# Fitting a helical minibinder to an AraC-type domain

The starting design is a 69-residue minibinder that rests its second and third helices against the target, an AraC-type arabinose-binding/dimerisation domain-containing protein.

The target sequence, which may be one domain of that protein: MKYQDKAQFEKANVFGKGNPNTAYAQYFKGNSFLNLLLKPGEPFVVANVTFEPGCRNNWHVHHATNGGGQILICTCGEGWYVEEGKEPVSLHEGSVLFIKPEVKHWHGAKKDSYFSHVAVEVPGENTSNEWLEAVSDDEYAKLA

The starting binder: SKELLEAYKKAKTDEEKKEVKAEGLIELIYDLVAAIGSEEDKAEEMEKIRRLIQAVAANDAEAIKKALQ

The predicted pose of the binder on its target:
């Protein structure tokens, strides 16, 4: 479902947007928000990430030598997922993605919708994130 | 689970439904991470959990019912 109205989106955004994503803002075009959903003592990271319309992260890779990667669980609004060399994938409520380590990709909101997903950092060995180039307005505009 | 489906049936207000969705998704995420970490072949169980997560995230009570079969 597309959400253009902020108030309607915030009512439907099951985990809430949390705070501005200031720690990672340099790797995003547009405004994003981060809400950590950790229980005390849990060994893995779960967060709700909220994107304003047109907001998207840079190309990036999740590194690991064993295990690792990321799971996206789309909970509100509509977005895009793009892997290098593959067709764009439309995201909506109920989209679930298993992003393997060493896969260059980006994701974000559609131009006409707010978007939220839960991100699960899959446990692994020698894990890290490599942030790469921004997704330009011209490149983004090629998506329908 | 069956408990998740009963909670969805009992929720009447938008706020109750939102709360059931949040709690259900968190529980299912833990189940999924546990299945990923298992050394046993969990492919069928992971697919069932994935379908449940998809159905709950979409607010689709009929898909929840199907995924529990």
């Amino acid at each position: 479902m597309k959400y253009q109205d902020k108030a309607q989106f915030e009512k439907a955004n099951v985990f809430g947007k949390g705070n501005p994503n200031t720690a990672y803002a340099q790797y995003f075009k547009g405004n994003s928000f981060l809400n950590l959903l950790l229980k005390p003592g849990e060994p893995f990271v779960v967060a709700n990430v909220t994107f304003e319309p047109g907001c998207r992260n840079n190309w990036h890779v999740h590194h690991a030598t064993n295990g690792g990667g990321q799971i996206l669980i789309c909970t509100c609004g509509e977005g895009w997922y793009v892997e290098e060399g593959k067709e764009p994938v439309s995201l909506h409520e109920g989209s679930v993605l298993f992003i393997k380590p060493e896969v260059k990709h980006w994701h974000g909101a559609k131009k006409d919708s707010y978007f939220s997903h839960v991100a699960v950092e899959v446990p692994g060995e020698n894990t890290s994130n490599e942030w790469l180039e921004a997704v330009s307005d011209d490149e983004y505009a090629k998506l329908a | 689970s069956k408990e998740l489906l009963e909670a969805y049936k009992k929720a009447k207000t938008d706020e109750e439904k939102k709360e059931v969705k949040a709690e259900g998704l968190i529980e299912l995420i833990y189940d999924l991470v546990a299945a990923i970490g298992s050394e046993e072949d969990k492919a069928e169980e992971m697919e069932k959990i994935r379908r449940l997560i998809q159905a709950v995230a979409a607010n689709d009570a009929e898909a929840i019912k199907k995924a529990l079969q």

Along helix 2, the binder's Lys18, Lys21, Ala22, Leu25 and Ile26 meet a target loop bearing Val14 and Phe15. Binder Ile29 and Leu32 lie on the target's strands, while Tyr30 and Val33 meet another target loop at Phe44. From helix 3, Arg50, Ile53 and Gln54 cover the region around target Gly94, Val96 and Phe98.

All structures and effects on binding here are computed predictions, and none has been checked by experiment. Mutations always refer to the binder.

## Helix 2 and the loops at Phe15 and Phe44

Trial 1 makes Y30D, and predicted binding stays about the same. Tyr30 lies against target Lys39, Glu42 and Phe44, whereas the short aspartate finds no lasting partner. Some packing is lost elsewhere, though binder Ile36 picks up target Phe44. The aromatic ring appears dispensable, but the starting design stays in place.

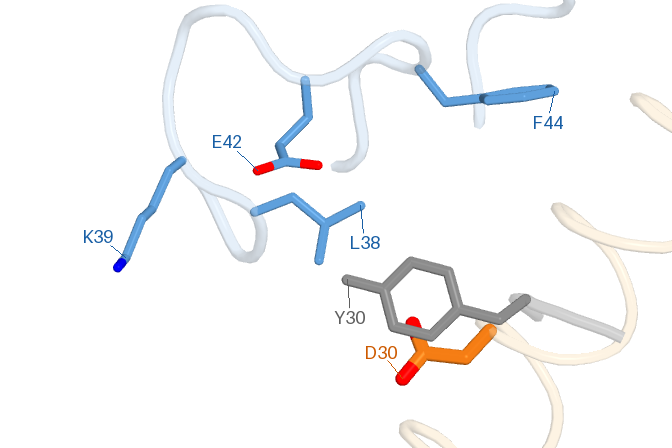
Y30D beside target Lys39, Glu42 and Phe44, with the old side chain gray, the new one orange and target residues blue. These views use one predicted model apiece and draw its polar contacts as dashes; a bond that most other predictions lack is treated as absent in the text.

Trial 2 pairs L25Y with Y30Q, and the modelled interaction gets weaker. Tyr25 keeps leucine's contact with target Phe15, adds Val14 and Thr75, and hydrogen-bonds to Glu93. Gln30 lets go of the target, and binder Lys21 trades its hydrogen bond to the target's Thr75 backbone for a salt bridge with Glu93. New polar contacts need not mean a better fit.

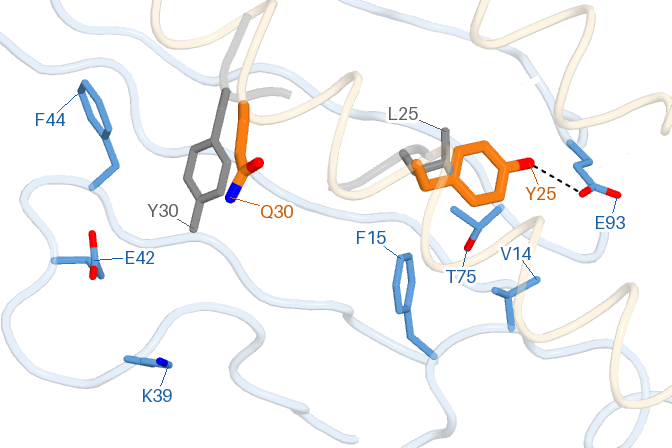
L25Y and Y30Q with target Val14, Phe15, Phe44, Thr75 and Glu93.

In trial 3, A22P and M46K come out far behind in the prediction. Ala22 originally sits on target Phe15 and Met46 grazes target Phe98, but the variant cannot be placed reliably. Proline may disrupt helix 2, since it lacks a backbone hydrogen-bond donor, although the new charge could also contribute.

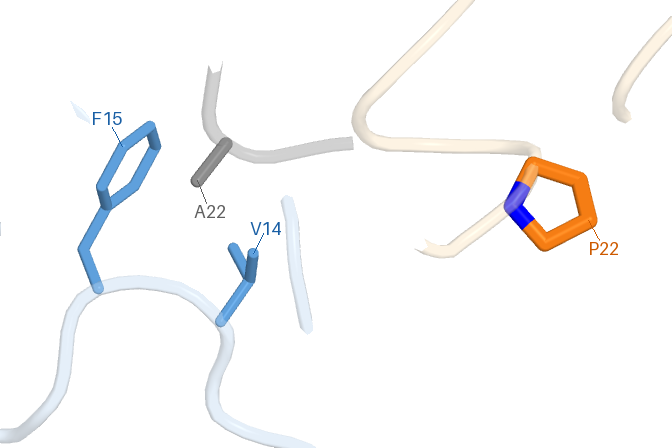
A22P near target Val14 and Phe15, with the variant laid onto the earlier design's pose.

Trial 4, L25S with I36N, is predicted to weaken binding greatly. The mutations replace a leucine on target Phe15 and an isoleucine at the fringe of target Ile71, Phe98 and Val122. No convincing arrangement emerges, perhaps because small polar groups are poor partners for these greasy surfaces.

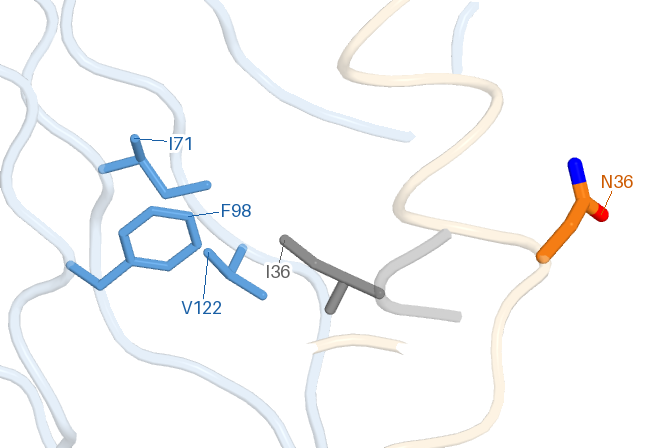
I36N near target Ile71, Phe98 and Val122, with the variant laid onto the earlier design's pose.

Trial 5 makes K18F, and the modelled interaction gets much stronger. Lys18 touches target Val14 and hydrogen-bonds to the backbone of Lys11; phenylalanine gives up that bond and lies against both Val14 and Phe15. The binder also shifts, bringing its Ile26 onto target Leu38, Val33 onto target Pro123 and Met46 onto target Val96, while its Lys21 loosens. The gain may reflect this new seating as much as the ring itself. K18F is carried forward as the best design so far.

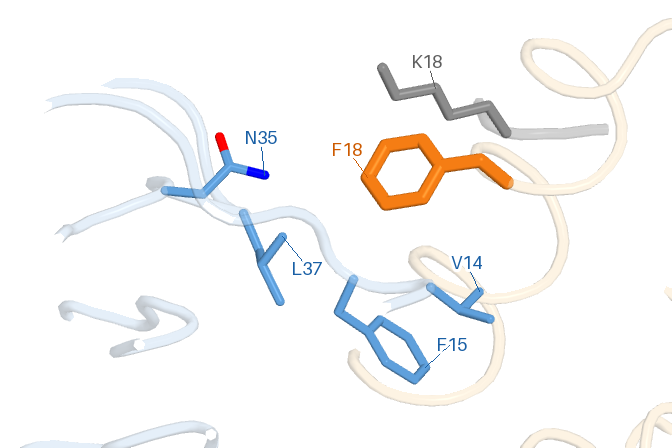
K18F with target Val14, Phe15, Asn35 and Leu37, with the old binder laid onto the new pose.

## The strand surface and its rim

With I36W, trial 6 falls far behind the new best in the prediction. Ile36 rests on target Phe98, and tryptophan extends that reach to Ile71 and Val122. However, binder Ile49 loses target Val96, suggesting that the bulky ring disturbs how helix 3 sits.

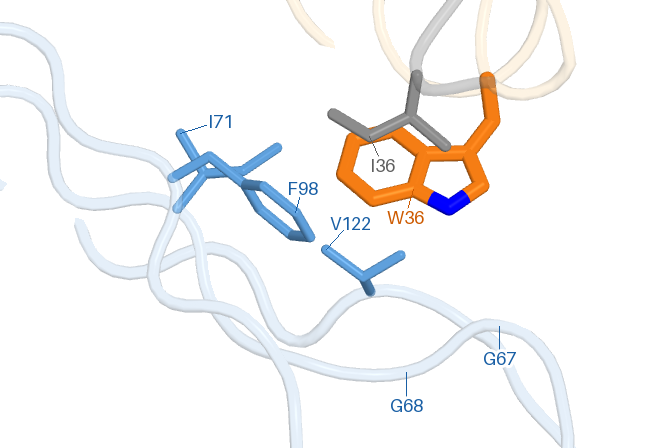
I36W among target Ile71, Phe98 and Val122.

Trial 7 combines V33E and V56I, which are predicted to weaken binding sharply. Beforehand, Val33 contacts target Phe44 and Pro123, and Val56 contacts target Val14; afterwards, the binder's placement is uncertain. Burying glutamate against nonpolar rings is a plausible cost, though the two mutations are not tested separately.

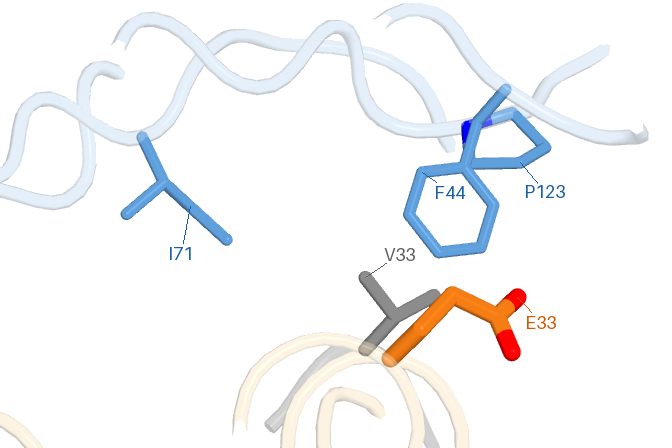
V33E beside target Phe44, Ile71 and Pro123.

The modelled interaction also gets much weaker in trial 8, with L25G and K42H. Glycine loses leucine's hold on target Phe15, while His42 only brushes target Phe98, as lysine does. Binder Ile26 and Met46 also lose target Leu37 and Phe98, respectively. Glycine seems the likelier cause, because it both removes packing and makes a helix more flexible.

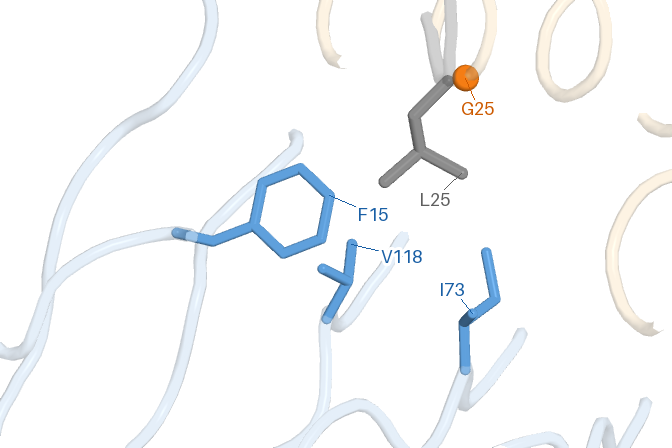
L25G with target Phe15, Ile73 and Val118.

Trial 9 brings Y30L and K42A, leaving predicted binding essentially unchanged. Leucine takes over tyrosine's contact with target Phe44, and alanine gives up only a glancing touch on target Phe98. Little seems to depend on either original side chain here, and neither mutation is kept.

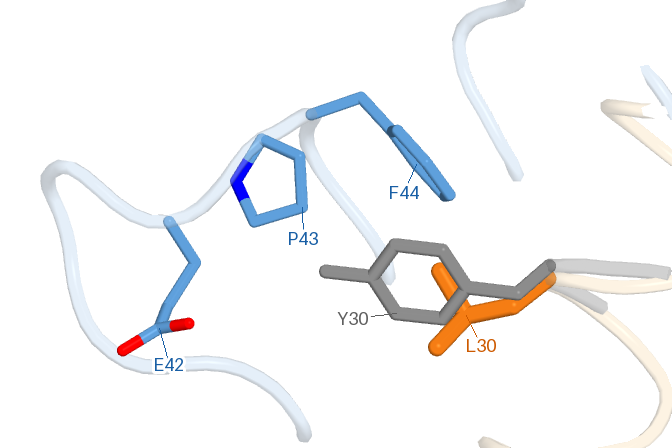
Y30L beside target Glu42, Pro43 and Phe44.

Trial 10 tests M46L alone, and it comes out far behind in the prediction. Methionine spans target Val96 and Phe98, but leucine reaches only Val96, and binder Ile49 loses its own contact there. Both side chains are hydrophobic, so shape probably matters: a flexible, unbranched chain can settle where a forked one cannot.

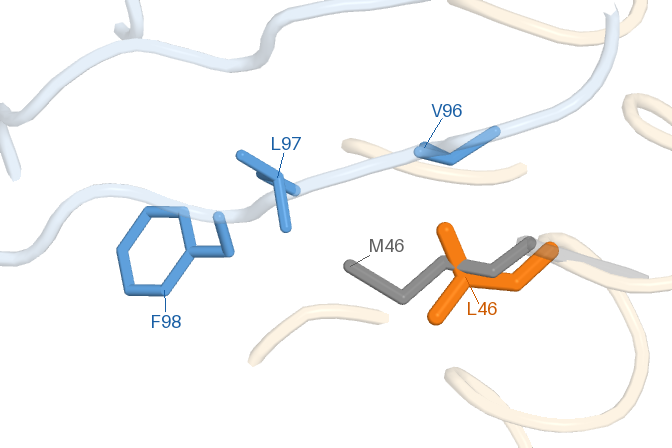
M46L against target Val96, Leu97 and Phe98.

In trial 11, Y30K and M46K are predicted to weaken binding. Lys30 still meets target Phe44, while Lys46 keeps target Val96 and loses Phe98. The setback is smaller than with M46L. Lysine's unbranched chain may partly mimic methionine, although the accompanying mutation clouds the comparison.

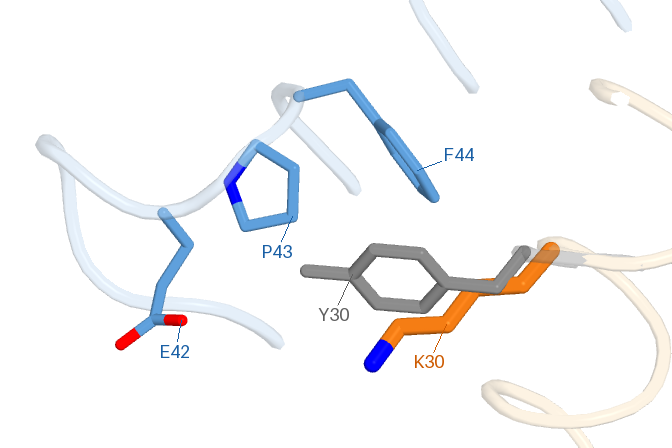
Y30K beside target Glu42, Pro43 and Phe44.

Trial 12 introduces F18V and L32W, and the modelled interaction becomes far weaker. Phe18 had covered target Val14 and Phe15, and Leu32 had rested on target Ile71. The variant has no dependable docked structure, so lost coverage at 18 and crowding at 32 both remain possible explanations.

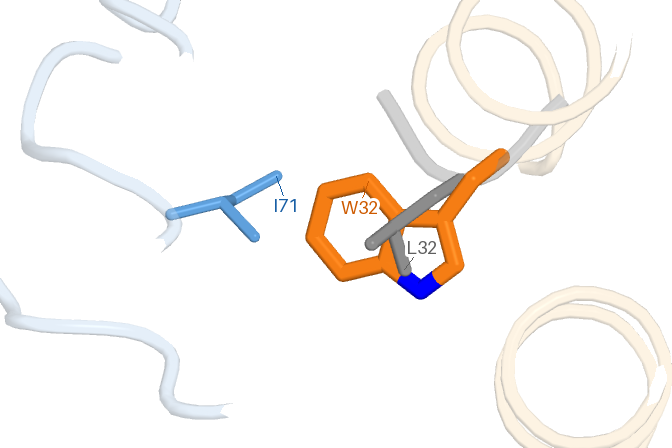
L32W next to target Ile71.

K21Y and M46I, in trial 13, put the design far behind in the prediction. Tyr21 turns lysine's faint contact with target Val14 into real packing, but binder Phe18 loses target Phe15. Ile46 repeats the pattern seen with leucine: it loses target Phe98, and binder Ile49 comes off target Val96. Branching at 46 may again be part of the trouble.

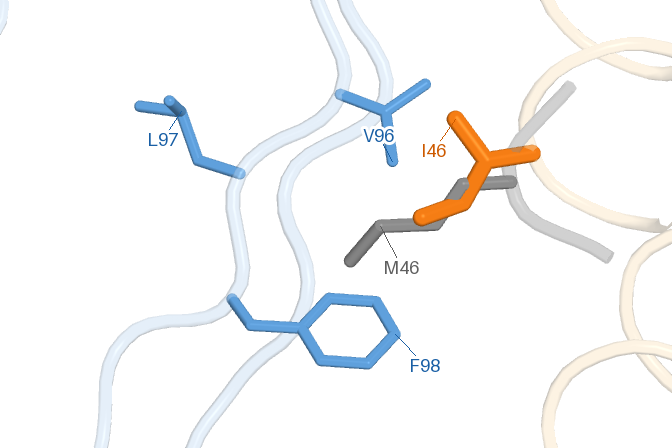
M46I against target Val96, Leu97 and Phe98.

## The edges of the interface

Trial 14 combines F18K and G37V, and is predicted to strengthen binding. The restored Lys18 only skims target Val14, giving up the ring's packing on Val14 and Phe15. Val37 lightly touches target Val122 and Pro123, where glycine had no lasting contact, and binder Met46 loses target Phe98.

These contacts do not readily explain the gain, though valine might steady the end of helix 2 or its seating. This becomes the best design so far, with K18F undone and G37V carried forward.

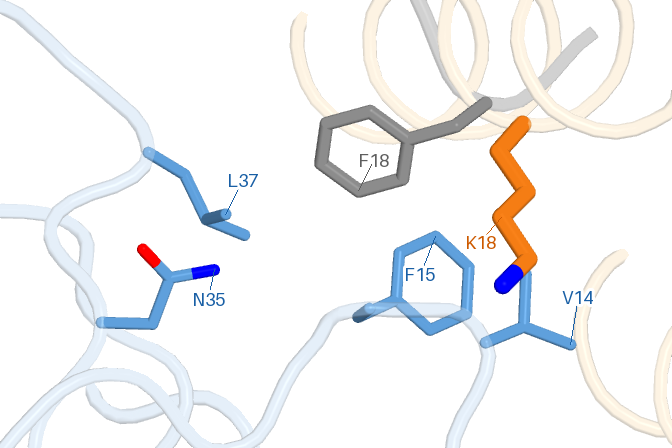
F18K with target Val14, Phe15, Asn35 and Leu37.

Trial 15, K48R, comes out level in the prediction. Neither side chain makes a sustained contact with the target, and both are positively charged, which probably explains the indifference. Lys48 stays.

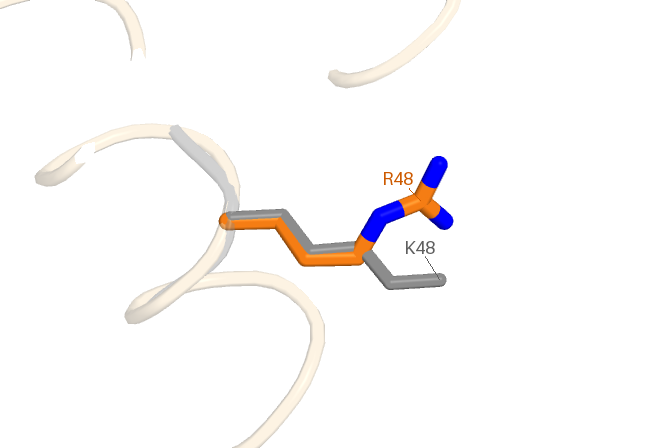
K48R, with no target residue close enough to be drawn.

## Around target Ile71 and Ile73

Trial 16 makes I36M, and the modelled interaction weakens greatly. Isoleucine now bridges target Ile71 and Phe98; methionine keeps Ile71 but exchanges Phe98 for Val122. Further along the helix, binder Ile26 leaves target Leu37 and Leu38 for Phe15, and binder Ile29 loses target Phe44. New hydrogen bonds from binder Lys18 to the target backbone do not compensate. Compact isoleucine may help keep the whole helix seated.

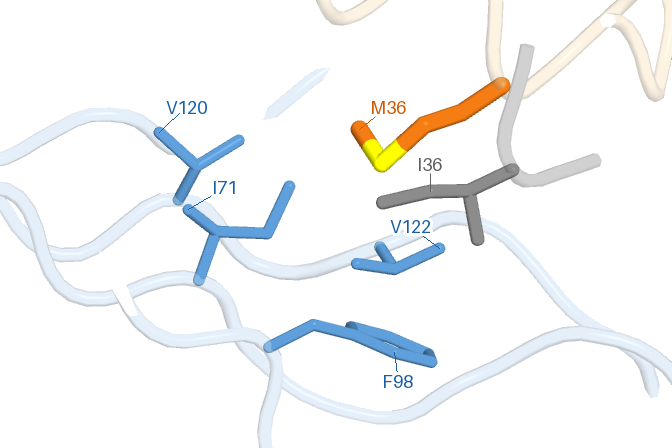
I36M among target Ile71, Phe98, Val120 and Val122.

In trial 17, I53W is predicted to weaken binding by a wide margin. Ile53 nestles among target Phe15, Ile73, Thr75, Glu93 and Gly94. Tryptophan gains Val14 but loses Phe15 and Ile73, suggesting that it is too large for the same spot. Again, binder Lys18 gains hydrogen bonds to the target backbone while binder Ile26 and Ile29 lose hydrophobic contacts.

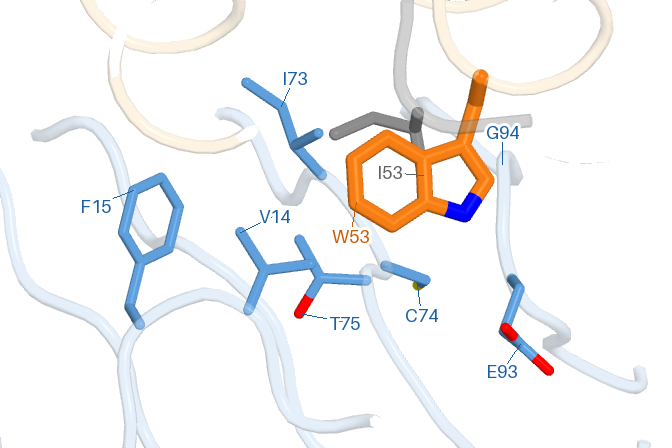
I53W with target Val14, Phe15, Ile73, Thr75, Glu93 and Gly94.

Trial 18 joins I29K to M46L and lands far behind in the prediction. Ile29 is surrounded by target Phe44, Val46, Ile73 and Val120, and Met46 lies on target Val96; the variant finds no trustworthy position. A charge in that oily cluster is probably costly, but M46L already hurt an earlier design by itself, so lysine cannot take all the blame.

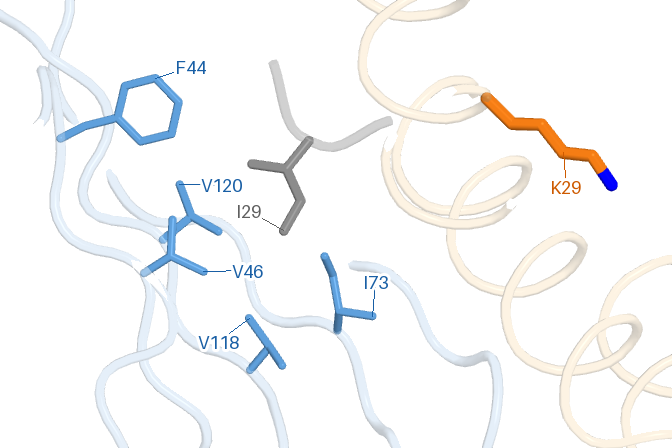
I29K among target Phe44, Val46, Ile73 and Val120, with the variant laid onto the earlier design's pose.

With I36L and I53M in trial 19, the modelled interaction gets weaker. Leu36 retains target Ile71 and Phe98 and adds Val122. Met53 holds target Ile73 and Thr75 but loses Phe15, Glu93 and Gly94. The smaller footprint points toward position 53, though either mutation could contribute.

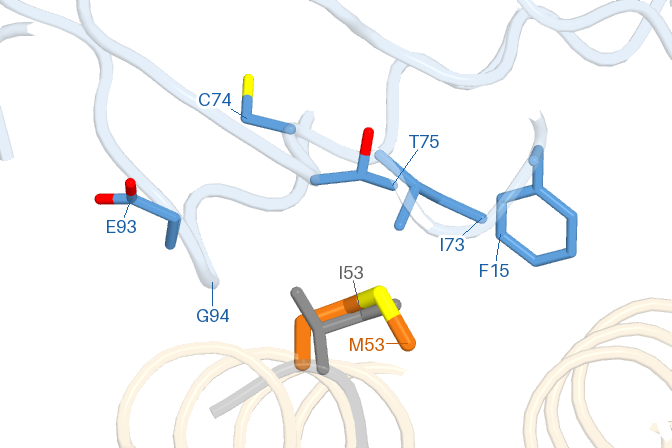
I53M with target Phe15, Ile73, Thr75, Glu93 and Gly94.

## The interface as a whole

The best design overall comes from trial 14: SKELLEAYKKAKTDEEKKEVKAEGLIELIYDLVAAIVSEEDKAEEMEKIRRLIQAVAANDAEAIKKALQ

It comes out far ahead of the start in the prediction, with a confidently modelled interface. Because position 18 returns to lysine, G37V is the only difference, so this comparison credits it with the gain. Val37 itself hardly meets the target and may act through the way both helices sit.

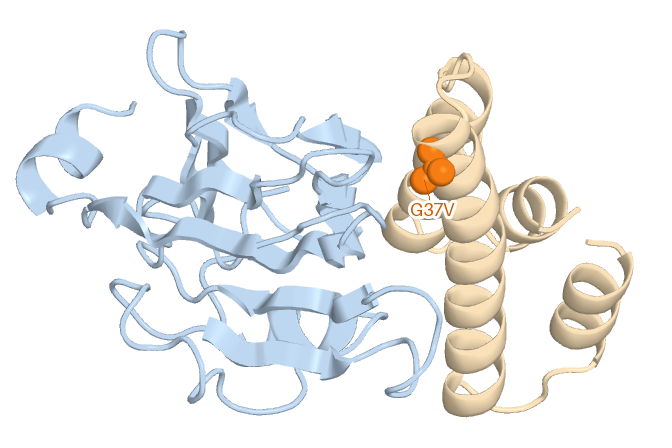
The final complex, with the target pale blue, the binder pale orange and the changed side chain, Val37, as orange spheres.

The predictions favor a binder that covers this target's hydrophobic strands and neighboring loops with closely fitted, mostly aliphatic side chains. On helix 2, that means Ala22 and Leu25 on target Phe15, Ile26 on target Leu37 and Leu38, Ile29 and Val33 around target Phe44, and Leu32 on target Ile71. The support for these comes from contacts and, for most, paired mutations. Single mutations make a firmer case for binder Ile36 against target Ile71 and Phe98, unbranched Met46 over target Val96, and Ile53 beside target Ile73.

At the edges, the predictions favor valine over glycine at binder position 37. Phenylalanine at 18 helps when 37 is glycine, but is untested alongside valine. Position 30 tolerates aspartate or leucine, 42 accepts alanine and 48 accepts arginine, all without evident benefit.

The predictions argue against tryptophan at 36 or 53 and, less directly, against charges at 29 or 33, proline at 22, and glycine or serine at 25. Even mild hydrophobic swaps can be costly in these models, so a new contact is best judged together with the packing lost elsewhere.